# Design review: an antibody Fv against BolA-like protein C4B3.11c

The target was C4B3.11c, an uncharacterized BolA-like protein from Schizosaccharomyces pombe.

Target sequence: MKLAIGRLLSPLFLKNPQKPLIITKRFYSTPGERRIKDILTEKLSPSSLRVIDVSGGCGSMYQVAIKSKAFQGKNTLAQHRLVNSILKEEIRNMHGLNLSTEVEDDISAGGSTTSS

Starting Fv: VH: EVQLVQSGAEVKKPGASVKVSCKASGYTFTRYNMHWVRQAPGQGLEWIGGIVLGRGYTFYRRKFQGRVTMTADTSTSTVYMELSSLRSEDTAVYYCARSSGRNPHAFDYWGQGTLVTVSS VL: DVQVTQSPSSLSASVGDRVTITCRSSQSTLGKFGRNFLSWYLHKPGKAPQLLIYEASKRASGVPDRFSGSGSGTDFTLTISSLQPEDFATYYCQQLQGFTYTFGQGTKVEIK

Modelled complex:
Amino acid sequence: MKLAIGRLLSPLFLKNPQKPLIITKRFYSTPGERRIKDILTEKLSPSSLRVIDVSGGCGSMYQVAIKSKAFQGKNTLAQHRLVNSILKEEIRNMHGLNLSTEVEDDISAGGSTTSS
Amino acid sequence: EVQLVQSGAEVKKPGASVKVSCKASGYTFTRYNMHWVRQAPGQGLEWIGGIVLGRGYTFYRRKFQGRVTMTADTSTSTVYMELSSLRSEDTAVYYCARSSGRNPHAFDYWGQGTLVTVSS
Amino acid sequence: DVQVTQSPSSLSASVGDRVTITCRSSQSTLGKFGRNFLSWYLHKPGKAPQLLIYEASKRASGVPDRFSGSGSGTDFTLTISSLQPEDFATYYCQQLQGFTYTFGQGTKVEIK
């Protein structure tokens, strides 16, 4: 008999065919992301930290944003040099790192990862 | 051949929401990043936000945080941008644009644009 | 927030002229990797923007060699060595820092 027997009545069980399910695909942190997060958390105690492998999981290109009290008294160049020195070994295996740093003041309590 | 095809023009009233789609073809969808950029009449290009498709991670320009939501459907290779609480200054042409992981700043292919008009 | 300023805002030039557009960022790029996350785009009314230059100086595929980019850090330049009639457009630079992509305000190039 025709396709009526395929999938064994799967089409007949649809309850709400009017709305397609739209799902943002979610992945766990990659091992490289986790390693970088762990190092920066240990060394800089950030109030907010984002580490994203934008190279499809290759570990070759990262975007990083970090807010920390450890940056107090440092200009942007000095803040970036501090992060680069902390990640010295990890950087050797990258082809790029795009870094944003922000000073955490003592006034602000729970950090927000508000996109800029 | 790489193509980004956007949904058609929209006319909305202030306070409403709009959802623009961008369907990708000709490449491996999840290996690239997608961005949304707009241009209001007489204005320059303005980046709104993006999504790292291989990671499922969204990020937005601060001024849009709280009003914009970007989603994707990997089964149809489609990215969506929804902008809520529309105002007249949100009248613009909205573009989707992709970038590679190796060159995240290089928007190498763009959609044709979607005009969104917000008027009372 | 990173601010990106182009100069000039507009210019008029003749076919064959050398045109120079500058892009200045309020924040220096990182020097560690030597990569400048800066791109240049051409935009004509009614069309999508077109990538010209990426990584400050690399031409995108199919872009004529009269277009060149240079600079590092906070100061970048787009040069059109011999302006052609099809180069009438608005030009934008764009910088990536962290998770923020910032376009300059644009430079309109008008042909006399």

The site lay across target strands carrying R50, I52, M61, Q63 and G96 to T101, bordered by loops and by helices bearing E33, H80, N84 and I91. Residues are numbered sequentially along each chain shown, not by an antibody scheme. All structures and binding changes were computed predictions, with nothing measured in the lab. Each candidate was compared with its parent, the best design up to that point.

## 1. Heavy-chain Y57I and A106V, light-chain K32S and F33K

With heavy-chain Y57I and A106V and light-chain K32S and F33K, the candidate scored above the starting design. In CDR-L1, K32 had rested against target N84, whereas S32 met target I91 and hydrogen-bonded to the L97 backbone. Light-chain F33 had covered target I91 and M94 to L97; K33 kept the I91 contact and bonded to the backbone of I91, R92 and M94. Carbonyls at a helix end are natural partners for lysine.

Heavy-chain I57 gave up the tyrosine's hydrogen bond to target R50, kept I52 and added F27, while the neighbouring T58 backbone picked up R50. Heavy-chain position 106 had no lasting contact either way. The new backbone bonds may have helped, but no replacement was isolated. All four were carried forward.

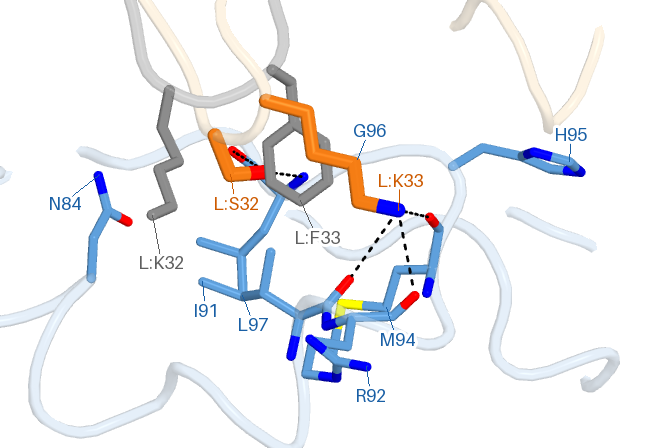
Light-chain F33K and K32S beside target N84, I91, R92 and M94 to L97, with old side chains gray, new ones orange and target residues blue. Here and below, any dashes link polar atoms that lie close in one sampled model; some don't hold up in repeat predictions, and the text doesn't count them.

## 2. Light-chain L96A

Light-chain L96A was predicted to bind more weakly than the parent. This CDR-L3 leucine had lain against target Q63 and N98, and alanine retained only the backbone hydrogen bond to N98. The leucine's bulk probably supplied useful packing over the sheet, even against polar residues.

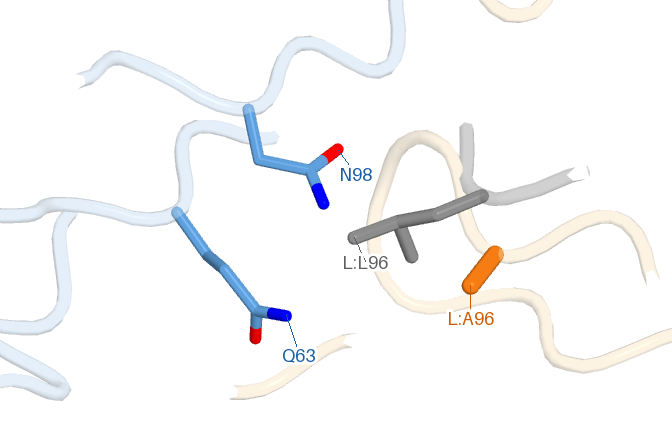
Light-chain L96A with target Q63 and N98.

## 3. Heavy-chain R55A

Predicted affinity was lower with heavy-chain R55A. From CDR-H2, the arginine had formed a salt bridge with target E33 and a hydrogen bond to the Y28 backbone. Alanine could make neither and touched target R26 instead. Nearby heavy-chain residues found contacts with target I23, K25 and R26, which apparently did not make up for the lost polar interactions.

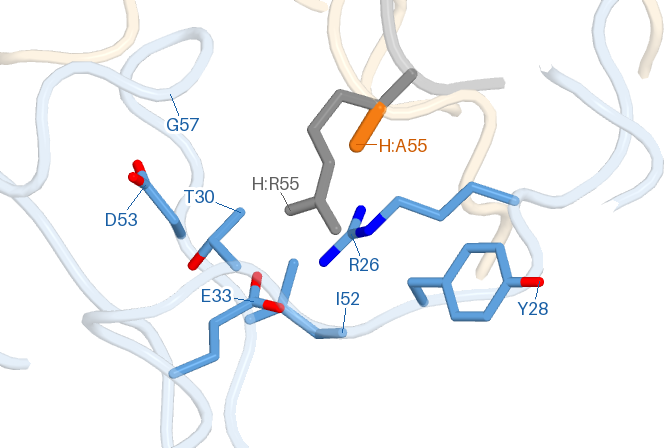
Heavy-chain R55A amid target residues including R26, Y28 and E33.

## 4. Heavy-chain N33Y and P104F

Together, heavy-chain N33Y and P104F scored below the parent. In CDR-H1, Y33 preserved the asparagine's hydrogen bond to the target V54 backbone and added packing there. In CDR-H3, F104 kept the proline's contacts with target V54 and M61 and also reached Q63. However, heavy-chain R102 left target H95, and light-chain S32 lost target I91 and its side-chain bond to L97. The larger rings may have shifted the Fv, though either replacement could have been responsible.

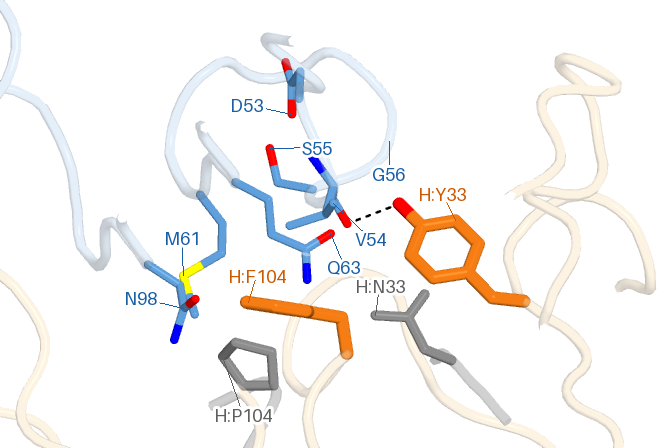
Heavy-chain P104F and N33Y near target V54, M61 and Q63.

## 5. Light-chain K58N

Light-chain K58N left predicted affinity about the same. Neither residue at this CDR-L2 position engaged the target consistently. Contacts came and went elsewhere without an evident net benefit, and the parent was retained.

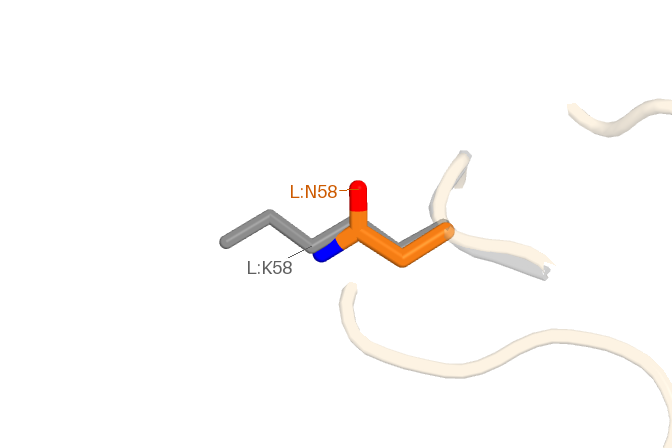
Light-chain K58N, with the old binder overlaid on the new pose and no target residue near enough to draw.

## 6. Heavy-chain G101L

The heavy-chain G101L candidate scored about level with the parent. The CDR-H3 glycine had only grazed target V54, S55 and M61, while leucine settled against S55. A small polar loop residue probably offered leucine little hydrophobic surface to bury. The replacement was not kept.

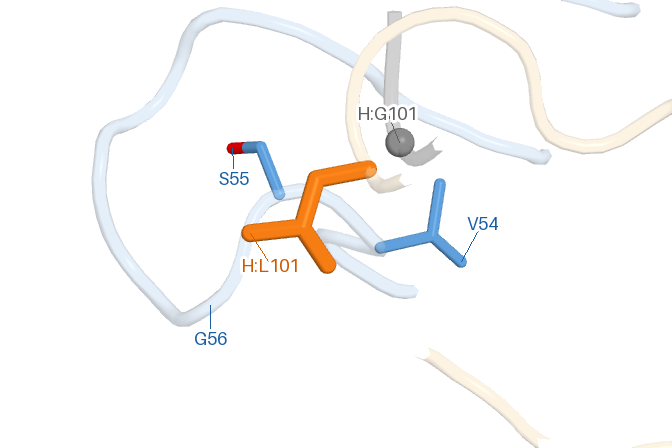
Heavy-chain G101L beside target V54, S55 and G56.

## 7. Heavy-chain R55I and R102L

Combining heavy-chain R55I and R102L made predicted affinity far lower. In the parent, R55 had engaged target E33 and Y28, and R102 in CDR-H3 had leaned on target H95. The candidate could not be placed reliably, so its contacts were unknown. Losing the salt bridge plausibly contributed, as with R55A, but the share due to R102L could not be separated.

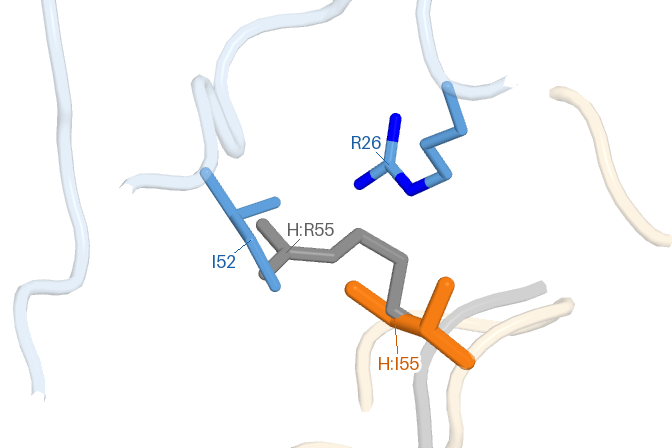
Heavy-chain R55I with target R26 and I52, the old binder superimposed on the new pose.

## 8. Heavy-chain L53T

Heavy-chain L53T was predicted to bind more tightly and became the parent. Neither leucine nor threonine at this CDR-H2 position held a persistent target contact, so the contacts did not explain the gain.

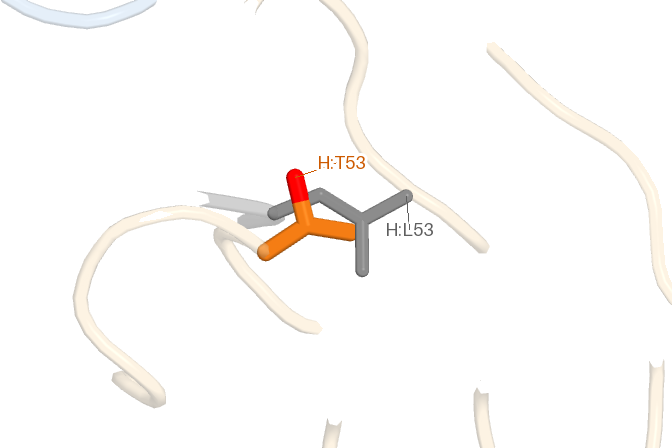
Heavy-chain L53T, with no target residue close enough to show.

## 9. Heavy-chain T53P, light-chain S32F, K33F and K58N

The candidate carrying heavy-chain T53P with light-chain S32F, K33F and K58N scored far below the parent. Light-chain F32 spread over target V83, N84, I91, L97 and L99 but lacked the serine's hydrogen bonds to L97. Light-chain F33 exchanged the lysine's bonds to the target backbone for packing against I91 and M94 to G96. Heavy-chain R102 also lost target H95.

Heavy-chain position 53 and light-chain position 58 stayed off the interface. Proline might have distorted CDR-H2, or the lost hydrogen bonds might have mattered; this candidate alone could not distinguish the causes.

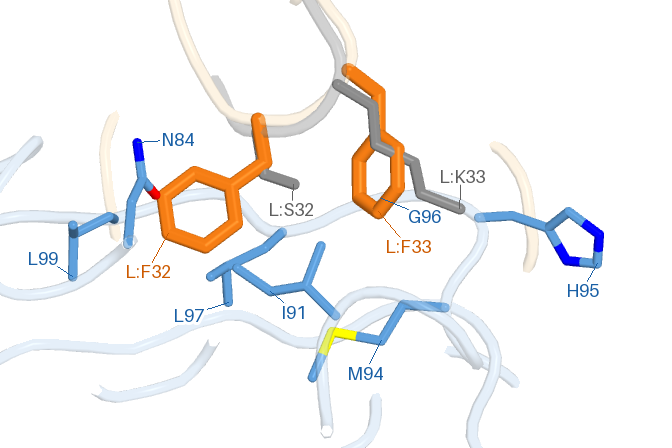
Light-chain S32F and K33F against target N84, I91, M94 to L97 and L99.

## 10. Light-chain S32F and Q97Y

Predicted affinity was higher with light-chain S32F and Q97Y. Where serine had touched target I91 and L97, F32 also reached V83, N84 and L99, a largely hydrophobic patch between helix and strand. It gave up the hydroxyl's hydrogen bond but preserved the backbone pairing with L97.

In CDR-L3, Q97 had simply rested on target S100. Y97 kept that contact, packed against and hydrogen-bonded to target H80, and bonded to the T101 backbone. Both rings appeared to suit their surroundings, although their contributions were not separated. Both were carried forward.

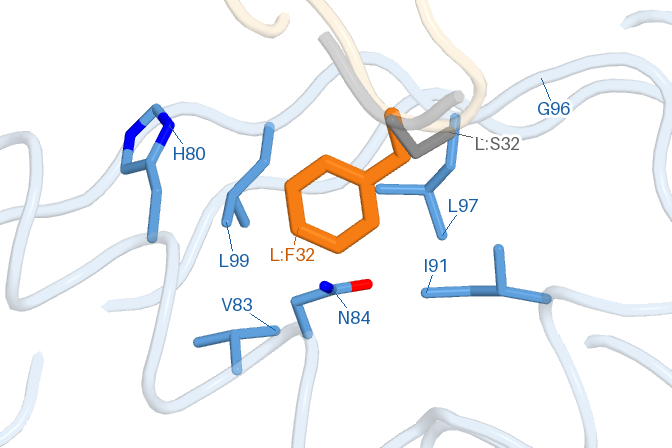
Light-chain S32F among target V83, N84, I91, L97 and L99.

## 11. Heavy-chain R31S, light-chain F32S, K58N and Y97Q

Heavy-chain R31S with light-chain F32S, K58N and Y97Q gave a candidate predicted to bind more weakly. Light-chain S32 regained its side-chain bond to target L97 but surrendered V83, N84 and L99. Light-chain Q97 bonded to the target L99 backbone in place of the tyrosine's contacts with H80, S100 and T101. The other replaced positions had no regular target contact, so removal of the aromatic pair was the likeliest cause.

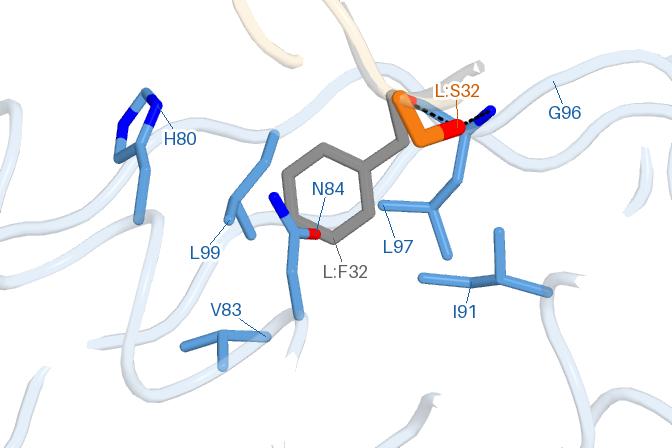
Light-chain F32S with target V83, N84, I91, L97 and L99.

## 12. Heavy-chain V52Y, light-chain R35N, L96N and Y97L

With heavy-chain V52Y and light-chain R35N, L96N and Y97L, predicted affinity was far lower. In the parent, heavy-chain V52 had just brushed target I52. Light-chain R35 had bonded to the target H95 backbone, L96 had covered Q63 and N98, and Y97 had engaged H80, S100 and T101. No dependable arrangement emerged for the new complex. Disrupted light-chain contacts and crowding by the new tyrosine were both possible explanations.

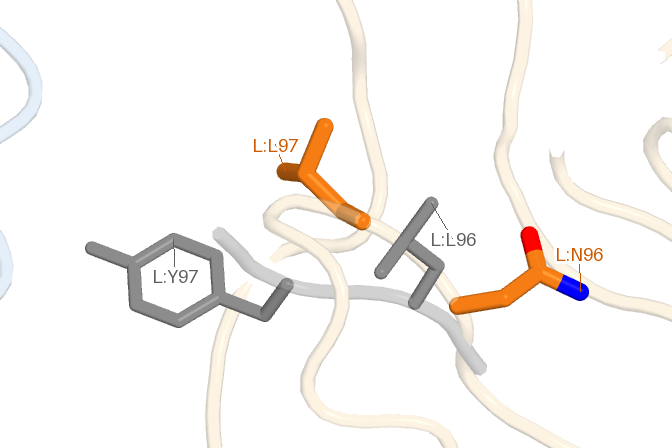
Light-chain Y97L and L96N, with the old binder overlaid on the new pose and no target residue within drawing range.

## 13. Light-chain K33F

On its own, light-chain K33F scored about the same as the parent and was not adopted. The lysine's bonds to the backbone of target I91, R92 and M94 gave way to ring packing against I91 and M94 to G96. Light-chain F32 and R35 also lost their bonds to the target backbone, so packing seemed roughly to offset hydrogen bonding.

Phenylalanines at light-chain 32 and 33 were therefore tolerated together, at least alongside Y97. Since K58N alone had been neutral, this pointed toward heavy-chain T53P as the liability in candidate 9, without proving it.

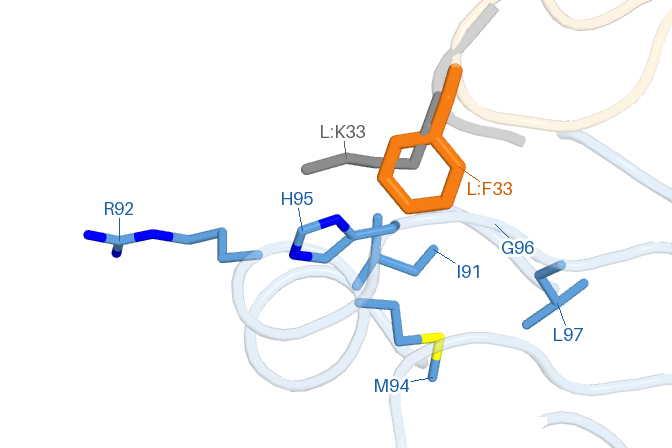
Light-chain K33F beside target I91, R92 and M94 to L97.

## 14. Light-chain Q27N

Light-chain Q27N scored below the parent. Both the glutamine and the shorter asparagine in CDR-L1 only skimmed target T76, leaving no direct explanation. Among the changes elsewhere, light-chain F32 lost its backbone pairing with target L97, but that had also happened in candidate 13 without a net penalty.

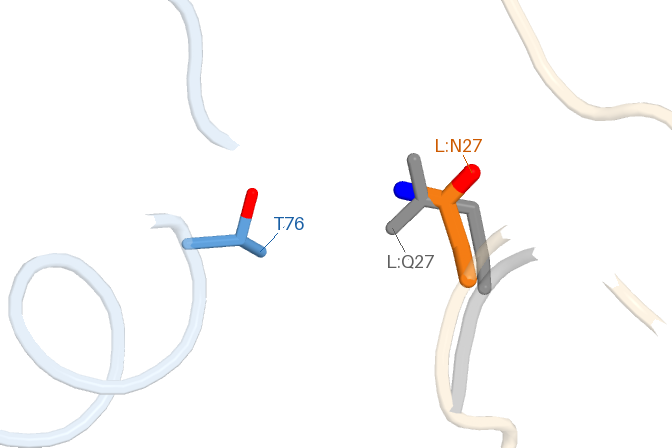
Light-chain Q27N next to target T76.

## The resulting design

Candidate 10 was the best overall and scored far above the start, with a confidently predicted interface. Relative to the starting Fv, it carried heavy-chain L53T, Y57I and A106V and light-chain K32F, F33K and Q97Y.

Final Fv: VH: EVQLVQSGAEVKKPGASVKVSCKASGYTFTRYNMHWVRQAPGQGLEWIGGIVTGRGITFYRRKFQGRVTMTADTSTSTVYMELSSLRSEDTAVYYCARSSGRNPHVFDYWGQGTLVTVSS VL: DVQVTQSPSSLSASVGDRVTITCRSSQSTLGFKGRNFLSWYLHKPGKAPQLLIYEASKRASGVPDRFSGSGSGTDFTLTISSLQPEDFATYYCQQLYGFTYTFGQGTKVEIK

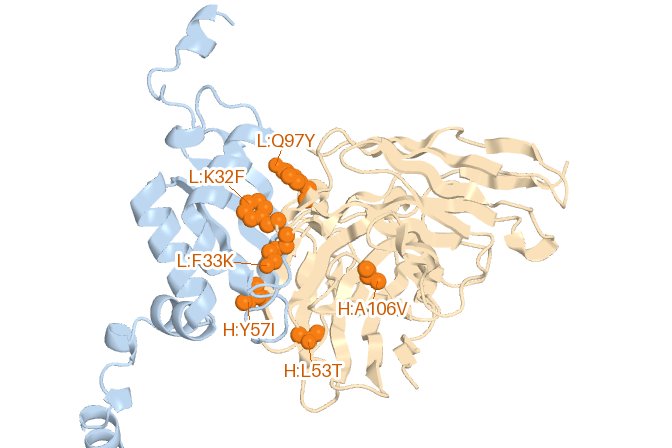
The whole final complex, with the target pale blue, the binder pale orange and side chains that differ from the start as orange spheres.

## What the predictions favored

On the light chain, the predictions favored combining phenylalanine at 32, over target V83, I91, L97 and L99, with tyrosine at 97, reaching target H80 and T101. Leucine was preferred to alanine at 96, against target Q63 and N98, while position 33 accepted lysine or phenylalanine. Light-chain R35, F37, G98, F99 and Y101 also carried the modelled interface, though none was tested alone.

On the heavy chain, they favored arginine at 55, paired with target E33, and threonine over leucine at 53, for reasons the contacts did not reveal. Heavy-chain I57 covered target Y28 and I52, R102 engaged target H95, and the compact N33 and P104 met target V54.

The predictions argued against removing heavy-chain R55, shortening light-chain L96 or Q27, or putting aromatic rings at heavy-chain 33 and 104 together. Less directly, they argued against proline at heavy-chain 53 and against giving up the light-chain F32 and Y97 pair.